# Fitting a minibinder to the helical face of a helicase-associated domain

A surface rich in alanine poses an awkward chemical problem: it is nonpolar, yet its short side chains give a partner little to grip. This site, on a helicase-associated domain-containing protein from Streptomycetaceae, is such a surface, built mostly from helices, with larger aliphatic groups and a few charges scattered across it. The binder is a helical miniprotein of 90 residues. All structures and binding effects here are computed predictions, not laboratory measurements.

Target sequence: MRWARRSGPAATSCSSHGLSAAFARGVAALAQYLAREGTLSVPRAHAEQLPDGTTIKLGTWLMNTKNRRDKLTGPQRAALAEIGVEWV

Starting binder: SSRMTRARTRAITDKIYRGVSLEEQGDLAAASATLTADMQDLEPDDTPEALNRRIWRGIFHAFRRLRENVQLLKRVEREEARAAGLPPNQ

In silico complex, binder last:
Amino acid sequence: MRWARRSGPAATSCSSHGLSAAFARGVAALAQYLAREGTLSVPRAHAEQLPDGTTIKLGTWLMNTKNRRDKLTGPQRAALAEIGVEWV
Amino acid sequence: SSRMTRARTRAITDKIYRGVSLEEQGDLAAASATLTADMQDLEPDDTPEALNRRIWRGIFHAFRRLRENVQLLKRVEREEARAAGLPPNQ
């Protein structure tokens, strides 16, 4: 039963990854901060300006992302670990 | 040199931003192409689900390279400062 073997990862790939364009924008802001500051330690009040002139509350975004950790799926947590965001 | 490593670091952040912007505009094919240009993927699949998977793989790949380049930049800057007789930290 090829479908049964594949049903776990393939059937839930988009849903289990659950990563939105809005989340991707936070990742882009974090990347910009890391490149400039050399660290992923972002002050809570920090806002990062993106090239289009808009501003993301990056410190708050990171805090909220960490605080929602237990609501993420296993693949979502794995994705954030690959980015190197410190948990706990 | 630290200038070249900074330029590579900036190029990676620009690529991430461009890919994310294209995804926000709904151009998933262009976002995927931008973010995975330097990757070897399996045969392309143009379903929205496959494009989304490739976009995220591309973002994580680019972010990993970014972290590696930032570490390299710190090493190069430290070496250049020592060669110039400056303090090792900025």

The binder meets the target with helices 1 and 3. Each round makes one or two swaps in the baseline, the best design so far.

## Round 1: valine 20 to methionine

We swap valine 20 to methionine, and predicted binding is greatly diminished. Val20, on helix 1, rests against target Ala24, Arg25 and Ala28, whereas the methionine variant cannot be placed reliably. A long, flexible chain may be a poor substitute for a compact one so near the target helix. Valine stays.

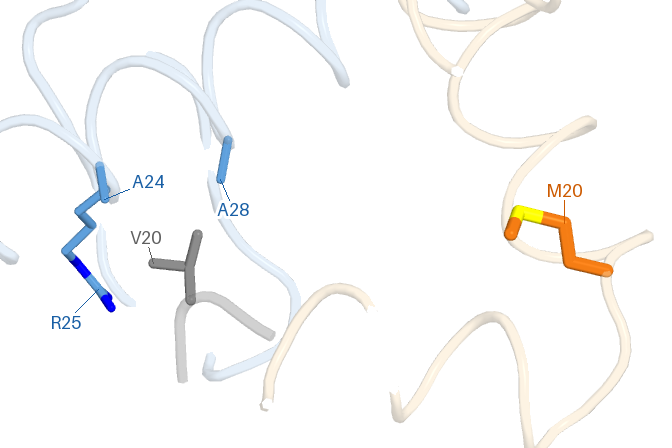
Valine 20 to methionine, laid onto the earlier pose, with the old side chain gray, the new one orange, and target Ala24, Arg25 and Ala28 blue. Dashes in these pictures mark polar contacts in a single prediction; the text goes by what most predictions agree on, which may be fewer bonds.

## Round 2: glutamate 23 to phenylalanine

As a result of changing glutamate 23 to phenylalanine, predicted affinity is gained. From helix 1, the glutamate reaches only target Ala21, while the ring covers target Ser20, Ala21 and Ala24. These small residues plausibly offer a flat patch better suited to an aromatic face than to a carboxylate. Binder Glu24 also picks up target Ala21. This becomes the baseline.

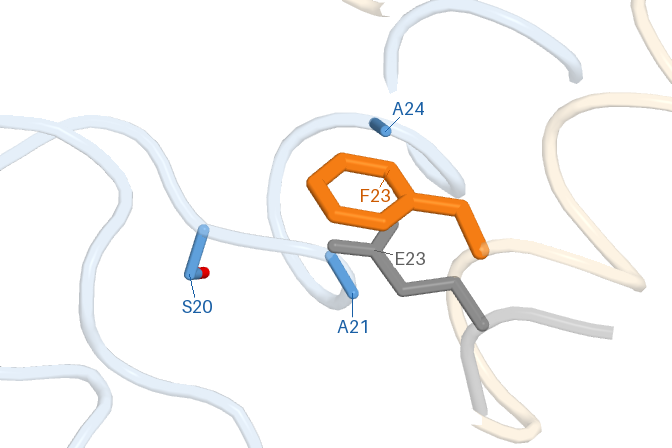
Glutamate 23 to phenylalanine, beside target Ser20, Ala21 and Ala24.

## Round 3: isoleucine 16 to threonine, arginine 53 to methionine

Once we change isoleucine 16 to threonine and arginine 53 to methionine, binding is expected to fall steeply. In the baseline, Ile16 on helix 1 leans on target Ala28, and Arg53 on helix 3 has no lasting partner. The variant has no dependable binding mode. I suspect the smaller, more polar threonine, though the swaps are not separated. Neither is kept.

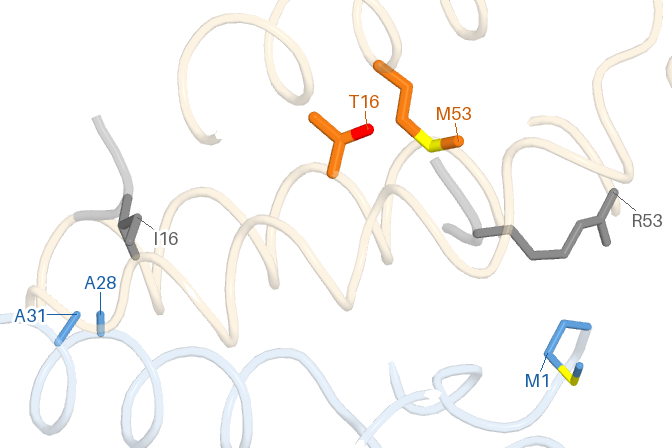
Isoleucine 16 to threonine and arginine 53 to methionine, laid onto the earlier pose, with target Met1, Ala28 and Ala31.

## Round 4: asparagine 52 to alanine

What asparagine 52 to alanine does, basically, is leave modelled binding as it was. Neither side chain engages the target steadily from this helix 3 position, so there is probably little to lose. Asparagine remains.

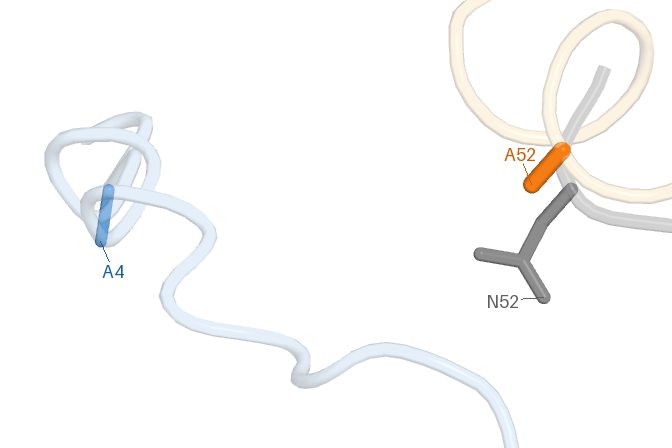
Asparagine 52 to alanine, with target Ala4.

## Round 5: valine 20 to aspartate, arginine 53 to leucine

If we changed valine 20 to aspartate and arginine 53 to leucine, binding would be severely compromised, by this prediction. No convincing complex emerges. Binder Arg53 has no regular contact to give up, so the likelier cost is burying a carboxylate against target Ala24 and Ala28, even with target Arg25 nearby. The pairing leaves that unproven, and both swaps are dropped.

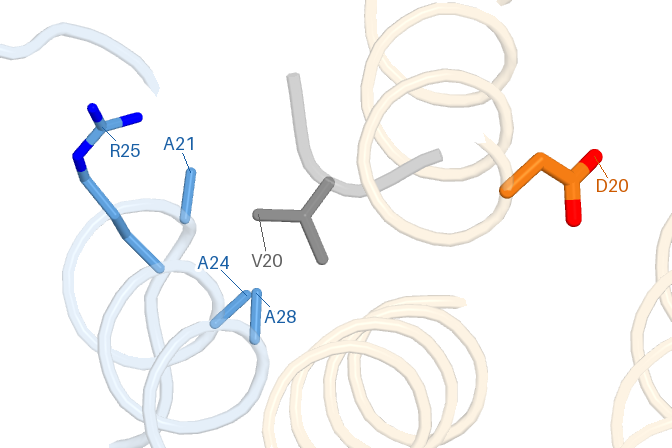
Valine 20 to aspartate, laid onto the earlier pose, with target Ala21, Ala24, Arg25 and Ala28.

## Round 6: arginine 53 to glutamate

Computed binding strength for arginine 53 to glutamate seems level with the baseline, which stands. Neither residue holds on to the target. Tolerance of a charge reversal here strengthens the suspicion that binder positions 16 and 20 caused the losses in rounds 3 and 5.

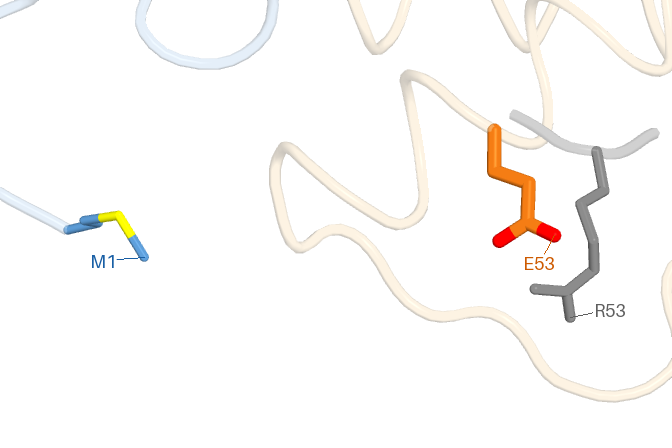
Arginine 53 to glutamate, with target Met1.

## Round 7: tryptophan 56 to isoleucine

We swap tryptophan 56 to isoleucine, and predicted binding is preserved. The indole on helix 3 spans target Leu19, Phe23, Ala24 and Val27, of which isoleucine retains only Leu19. New contacts may compensate: binder Ile59 meets target Val27, and binder Arg67 meets target Leu34 and Leu40. The baseline keeps tryptophan.

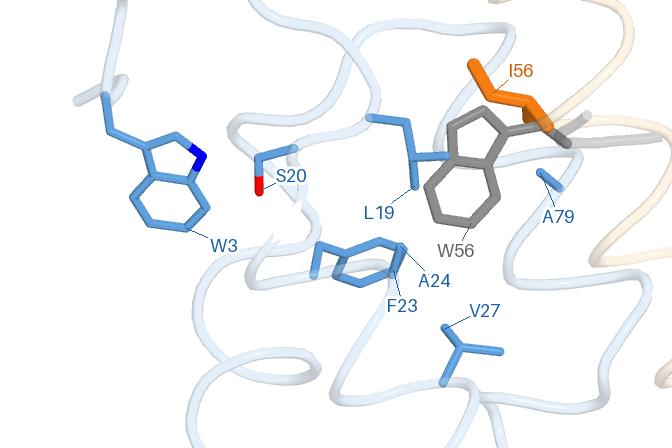
Tryptophan 56 to isoleucine, among target residues including Leu19, Phe23, Ala24 and Val27.

## Round 8: glutamate 24 to serine

With glutamate 24 to serine, modelled affinity is neither gained nor lost. Glu24 on helix 1 lies against target Ala21 and forms a salt bridge with target Arg25, while serine only grazes them. The ion pair seems to add little, perhaps because water competes for both charges. Glutamate stays.

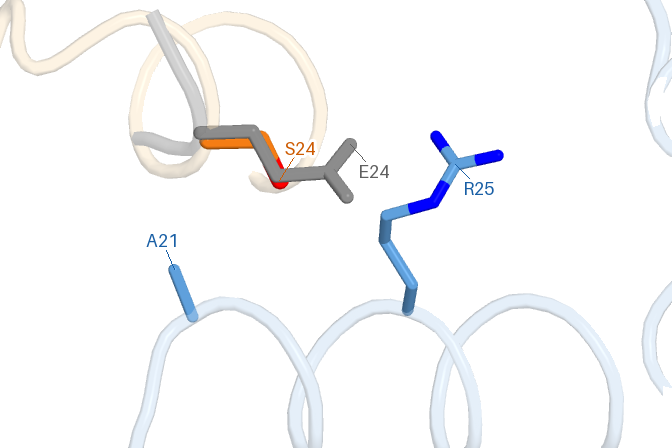
Glutamate 24 to serine, beside target Ala21 and Arg25.

## Round 9: asparagine 52 to leucine, valine 70 to glutamate

Once we change asparagine 52 to leucine and valine 70 to glutamate, binding is expected to stay level. Binder position 52 still has no steady partner. Farther along helix 3, Glu70 keeps valine's contact with target Gly38 but loses target Leu34. Its charge can presumably remain solvated. Neither swap is carried forward.

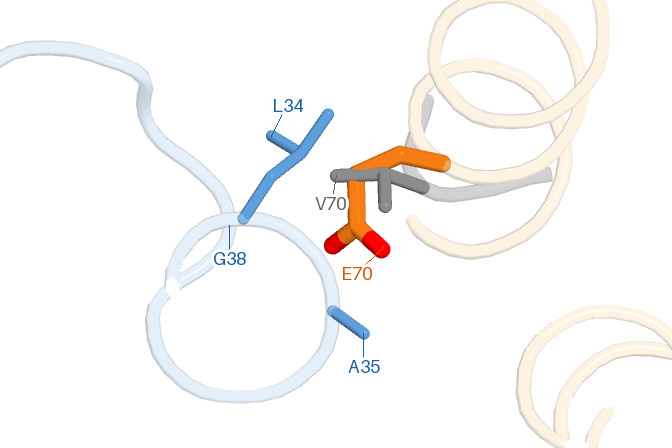
Valine 70 to glutamate, with target Leu34, Ala35 and Gly38.

## Round 10: glutamate 24 to arginine, lysine 74 to isoleucine

Together, glutamate 24 to arginine and lysine 74 to isoleucine basically leave predicted binding alone. The salt bridge to target Arg25 gives way to neighbouring like charges, and helix 3 loses the hydrogen bond from its Lys74 to the backbone of target Gly38. Neither polar link looks essential, although a new contact between binder Arg67 and target Leu34 could offset some cost. The baseline is unchanged.

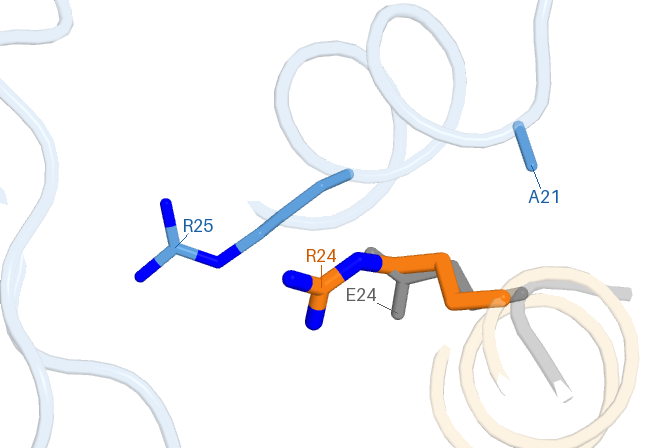
Glutamate 24 to arginine, beside target Ala21 and Arg25.

## Round 11: phenylalanine 23 to valine

If we changed the binder's phenylalanine 23 to valine, binding would probably be untouched, as modelled. Valine reaches only Ala21 of the target patch under the ring. The binder shifts, bringing its Phe60 to target Trp87 and its Arg67 to target Leu34, which may make up for the lost coverage. Phenylalanine is retained.

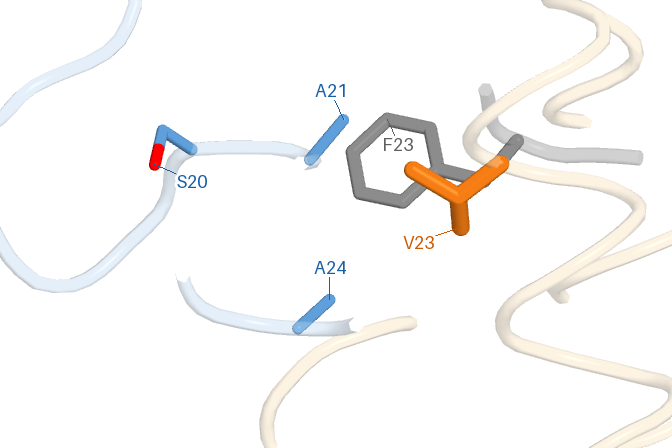
Phenylalanine 23 to valine, with target Ser20, Ala21 and Ala24.

## Round 12: valine 20 to phenylalanine, valine 70 to isoleucine

Predicted binding strength with valine 20 to phenylalanine and valine 70 to isoleucine seems level with the baseline. The binder moves, and its Phe20 lies across target Leu19, Ala24, Val27 and Ala28, while its Phe23 leaves target Ala21 and Ala24. Binder Ile70 adds target Ala35. Size alone therefore cannot explain round 1, since a rigid ring is accommodated here in a different pose. Both valines stay.

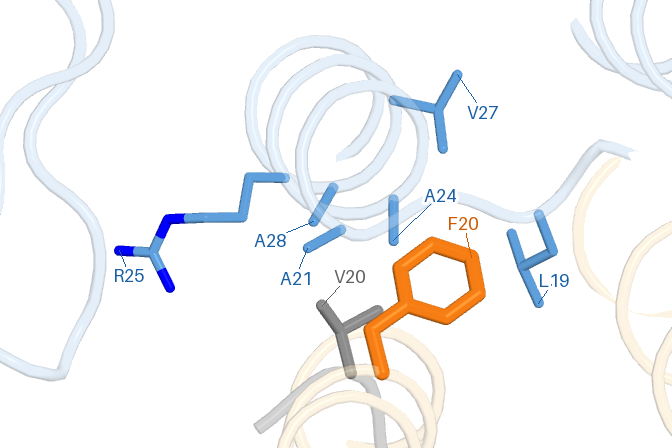
Valine 20 to phenylalanine, among target residues including Leu19, Ala24, Val27 and Ala28.

## Round 13: serine 32 to valine, phenylalanine 63 to leucine

We swap serine 32 to valine and phenylalanine 63 to leucine, and computed binding is enhanced. Position 32, on binder helix 2, has no steady target contact either way. On helix 3, Leu63 keeps target Val27 and Ile83 but trades target Leu30, Ala31, Leu34 and Leu40 for Ala79 and Glu82. Binder Trp56 likewise exchanges target Leu19 and Phe23 for Pro75 and Ala79.

Leucine may seat helix 3 better against this later target helix, though an indirect contribution from binder Val32 cannot be excluded. Both swaps enter the baseline.

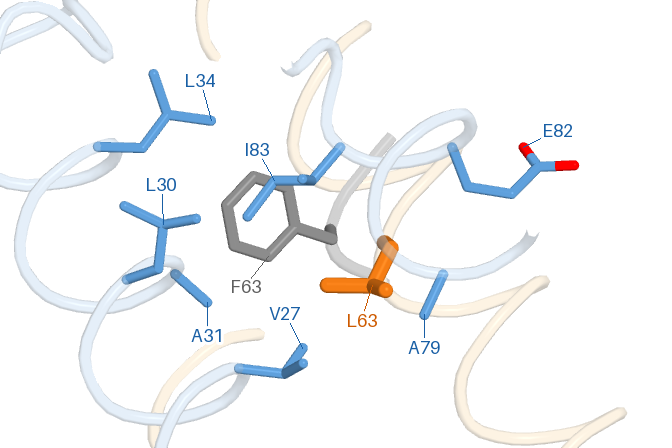
Phenylalanine 63 to leucine, with target Val27, Leu30, Ala31, Leu34, Ala79, Glu82 and Ile83.

## Round 14: leucine 63 to methionine

As a result of changing leucine 63 to methionine, predicted affinity drops. Methionine holds target Val27 and Ile83 but lets go of Ala79 and Glu82, which phenylalanine also missed. Leucine's branched shape thus appears to matter beyond its hydrophobicity, and it stays.

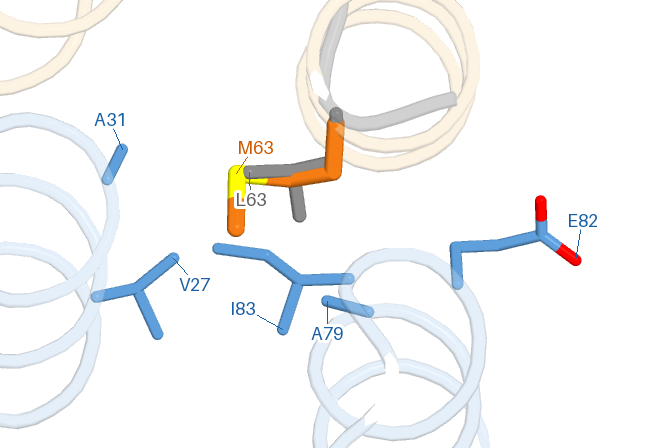
Leucine 63 to methionine, with target Val27, Ala31, Ala79, Glu82 and Ile83.

## Round 15: proline 48 to asparagine, valine 70 to methionine

Once we change proline 48 to asparagine and valine 70 to methionine, binding is expected to decrease sharply. On helix 3, position 48 loses a glancing touch with target His17, and Met70 keeps target Leu34 but not Gly38. Binder Phe23, Trp56 and Arg67 also lose some packing. These modest changes do not really explain so large a drop. Both swaps are discarded.

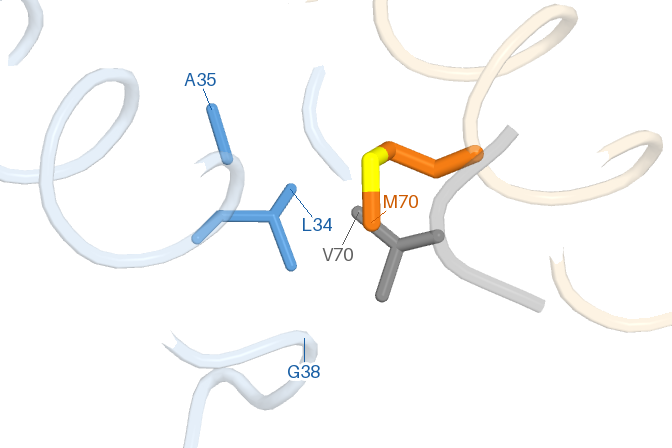
Valine 70 to methionine, with target Leu34, Ala35 and Gly38.

## Round 16: phenylalanine 60 to serine

What phenylalanine 60 to serine does is boost predicted binding. The ring on helix 3 covers target Pro75, Ala78, Ala79 and Glu82, which serine scarcely reaches. However, binder Trp56 gains target Phe23 and Gln76, and binder Arg64 gains target Glu82, while helix 1 gives up some packing. My reading is that removing bulk lets the neighbours on helix 3 settle more comfortably. Serine joins the baseline.

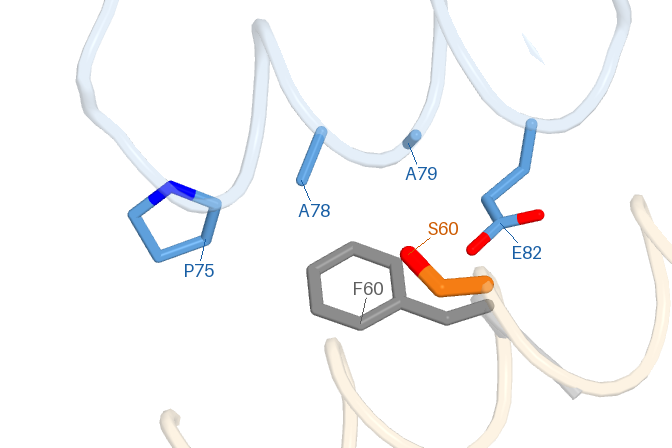
Phenylalanine 60 to serine, opposite target Pro75, Ala78, Ala79 and Glu82.

## Round 17: tyrosine 17 to phenylalanine

If we changed tyrosine 17 to phenylalanine, binding would be expected to hold steady. Tyr17 on helix 1 touches target Pro51 and hydrogen-bonds to target Asp52. Phenylalanine forfeits the hydrogen bonding but rests against target Leu50, Pro51 and Asp52, apparently an even trade. Tyrosine remains.

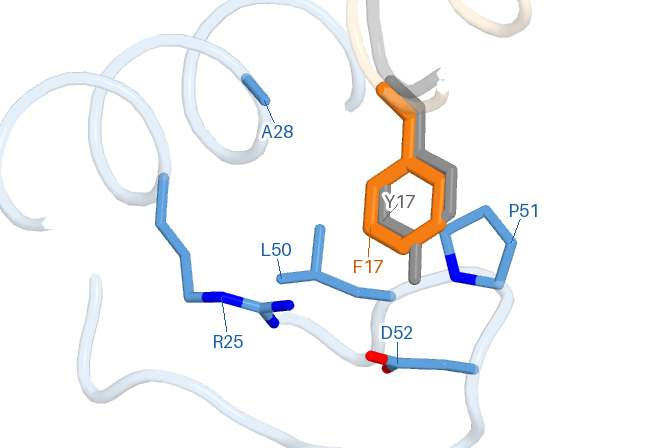
Tyrosine 17 to phenylalanine, with target residues including Leu50, Pro51 and Asp52.

## Round 18: phenylalanine 23 to tyrosine, asparagine 52 to serine

Modelled binding strength with phenylalanine 23 to tyrosine and asparagine 52 to serine seems level with the baseline. Tyrosine covers the same target Ser20, Ala21 and Ala24. Serine loses the contact that binder Asn52 now makes with target His17, and the hydrogen bond from binder Trp56 to target Ser20 disappears, without evident net cost. Neither swap is adopted.

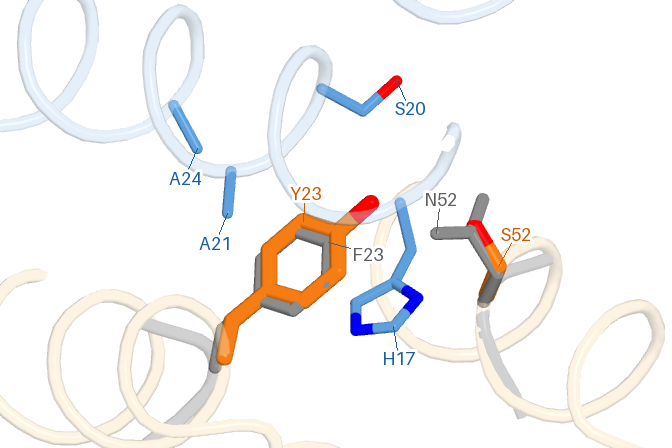
Phenylalanine 23 to tyrosine and asparagine 52 to serine, with target His17, Ser20, Ala21 and Ala24.

## Round 19: proline 48 to glutamine

We swap proline 48 to glutamine, and predicted binding is preserved. The faint contact with target His17 goes, and binder Arg64 forms a salt bridge with target Glu82. Proline stays but looks dispensable, which points tentatively to binder Met70 in round 15, although asparagine need not behave like glutamine.

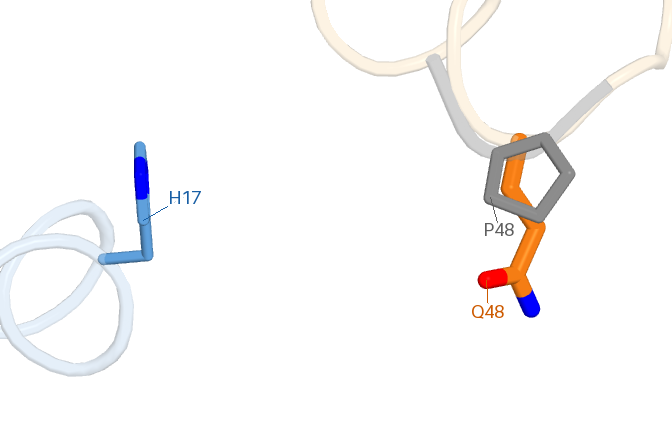
Proline 48 to glutamine, with target His17.

## What this target wants from a binder

The best design comes from round 16 and is predicted to bind far better than the start. It carries glutamate 23 to phenylalanine, serine 32 to valine, phenylalanine 60 to serine and phenylalanine 63 to leucine.

Final binder: SSRMTRARTRAITDKIYRGVSLFEQGDLAAAVATLTADMQDLEPDDTPEALNRRIWRGISHALRRLRENVQLLKRVEREEARAAGLPPNQ

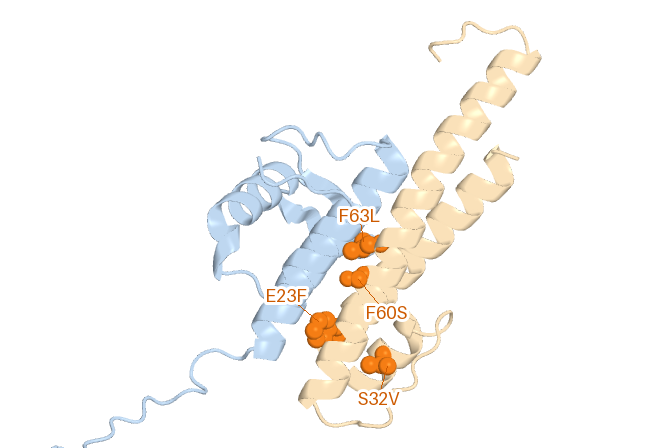
The final complex, with the target pale blue, the binder pale orange and side chains that differ from the start as orange spheres.

On binder helix 1, the predictions favor nonpolar side chains over the target's alanines: isoleucine at 16, valine at 20, and an aromatic ring or valine at 23. Phenylalanine at 20 is tolerated in a paired swap with a shifted pose, and either tyrosine or phenylalanine serves at 17.

On binder helix 3, they favor fit over bulk, with leucine at 63 bridging target Val27 and the helix bearing Ala79 and Ile83, and a small serine at 60. Binder Trp56 makes broad contact, though isoleucine matches it in an earlier baseline. The polar links from binder positions 17, 24 and 74 appear replaceable.

The predictions argue against methionine at binder positions 20 and 63, and against glutamate at 23. Aspartate at 20, threonine at 16 and methionine at 70 also look worth avoiding, although each is seen only alongside another swap.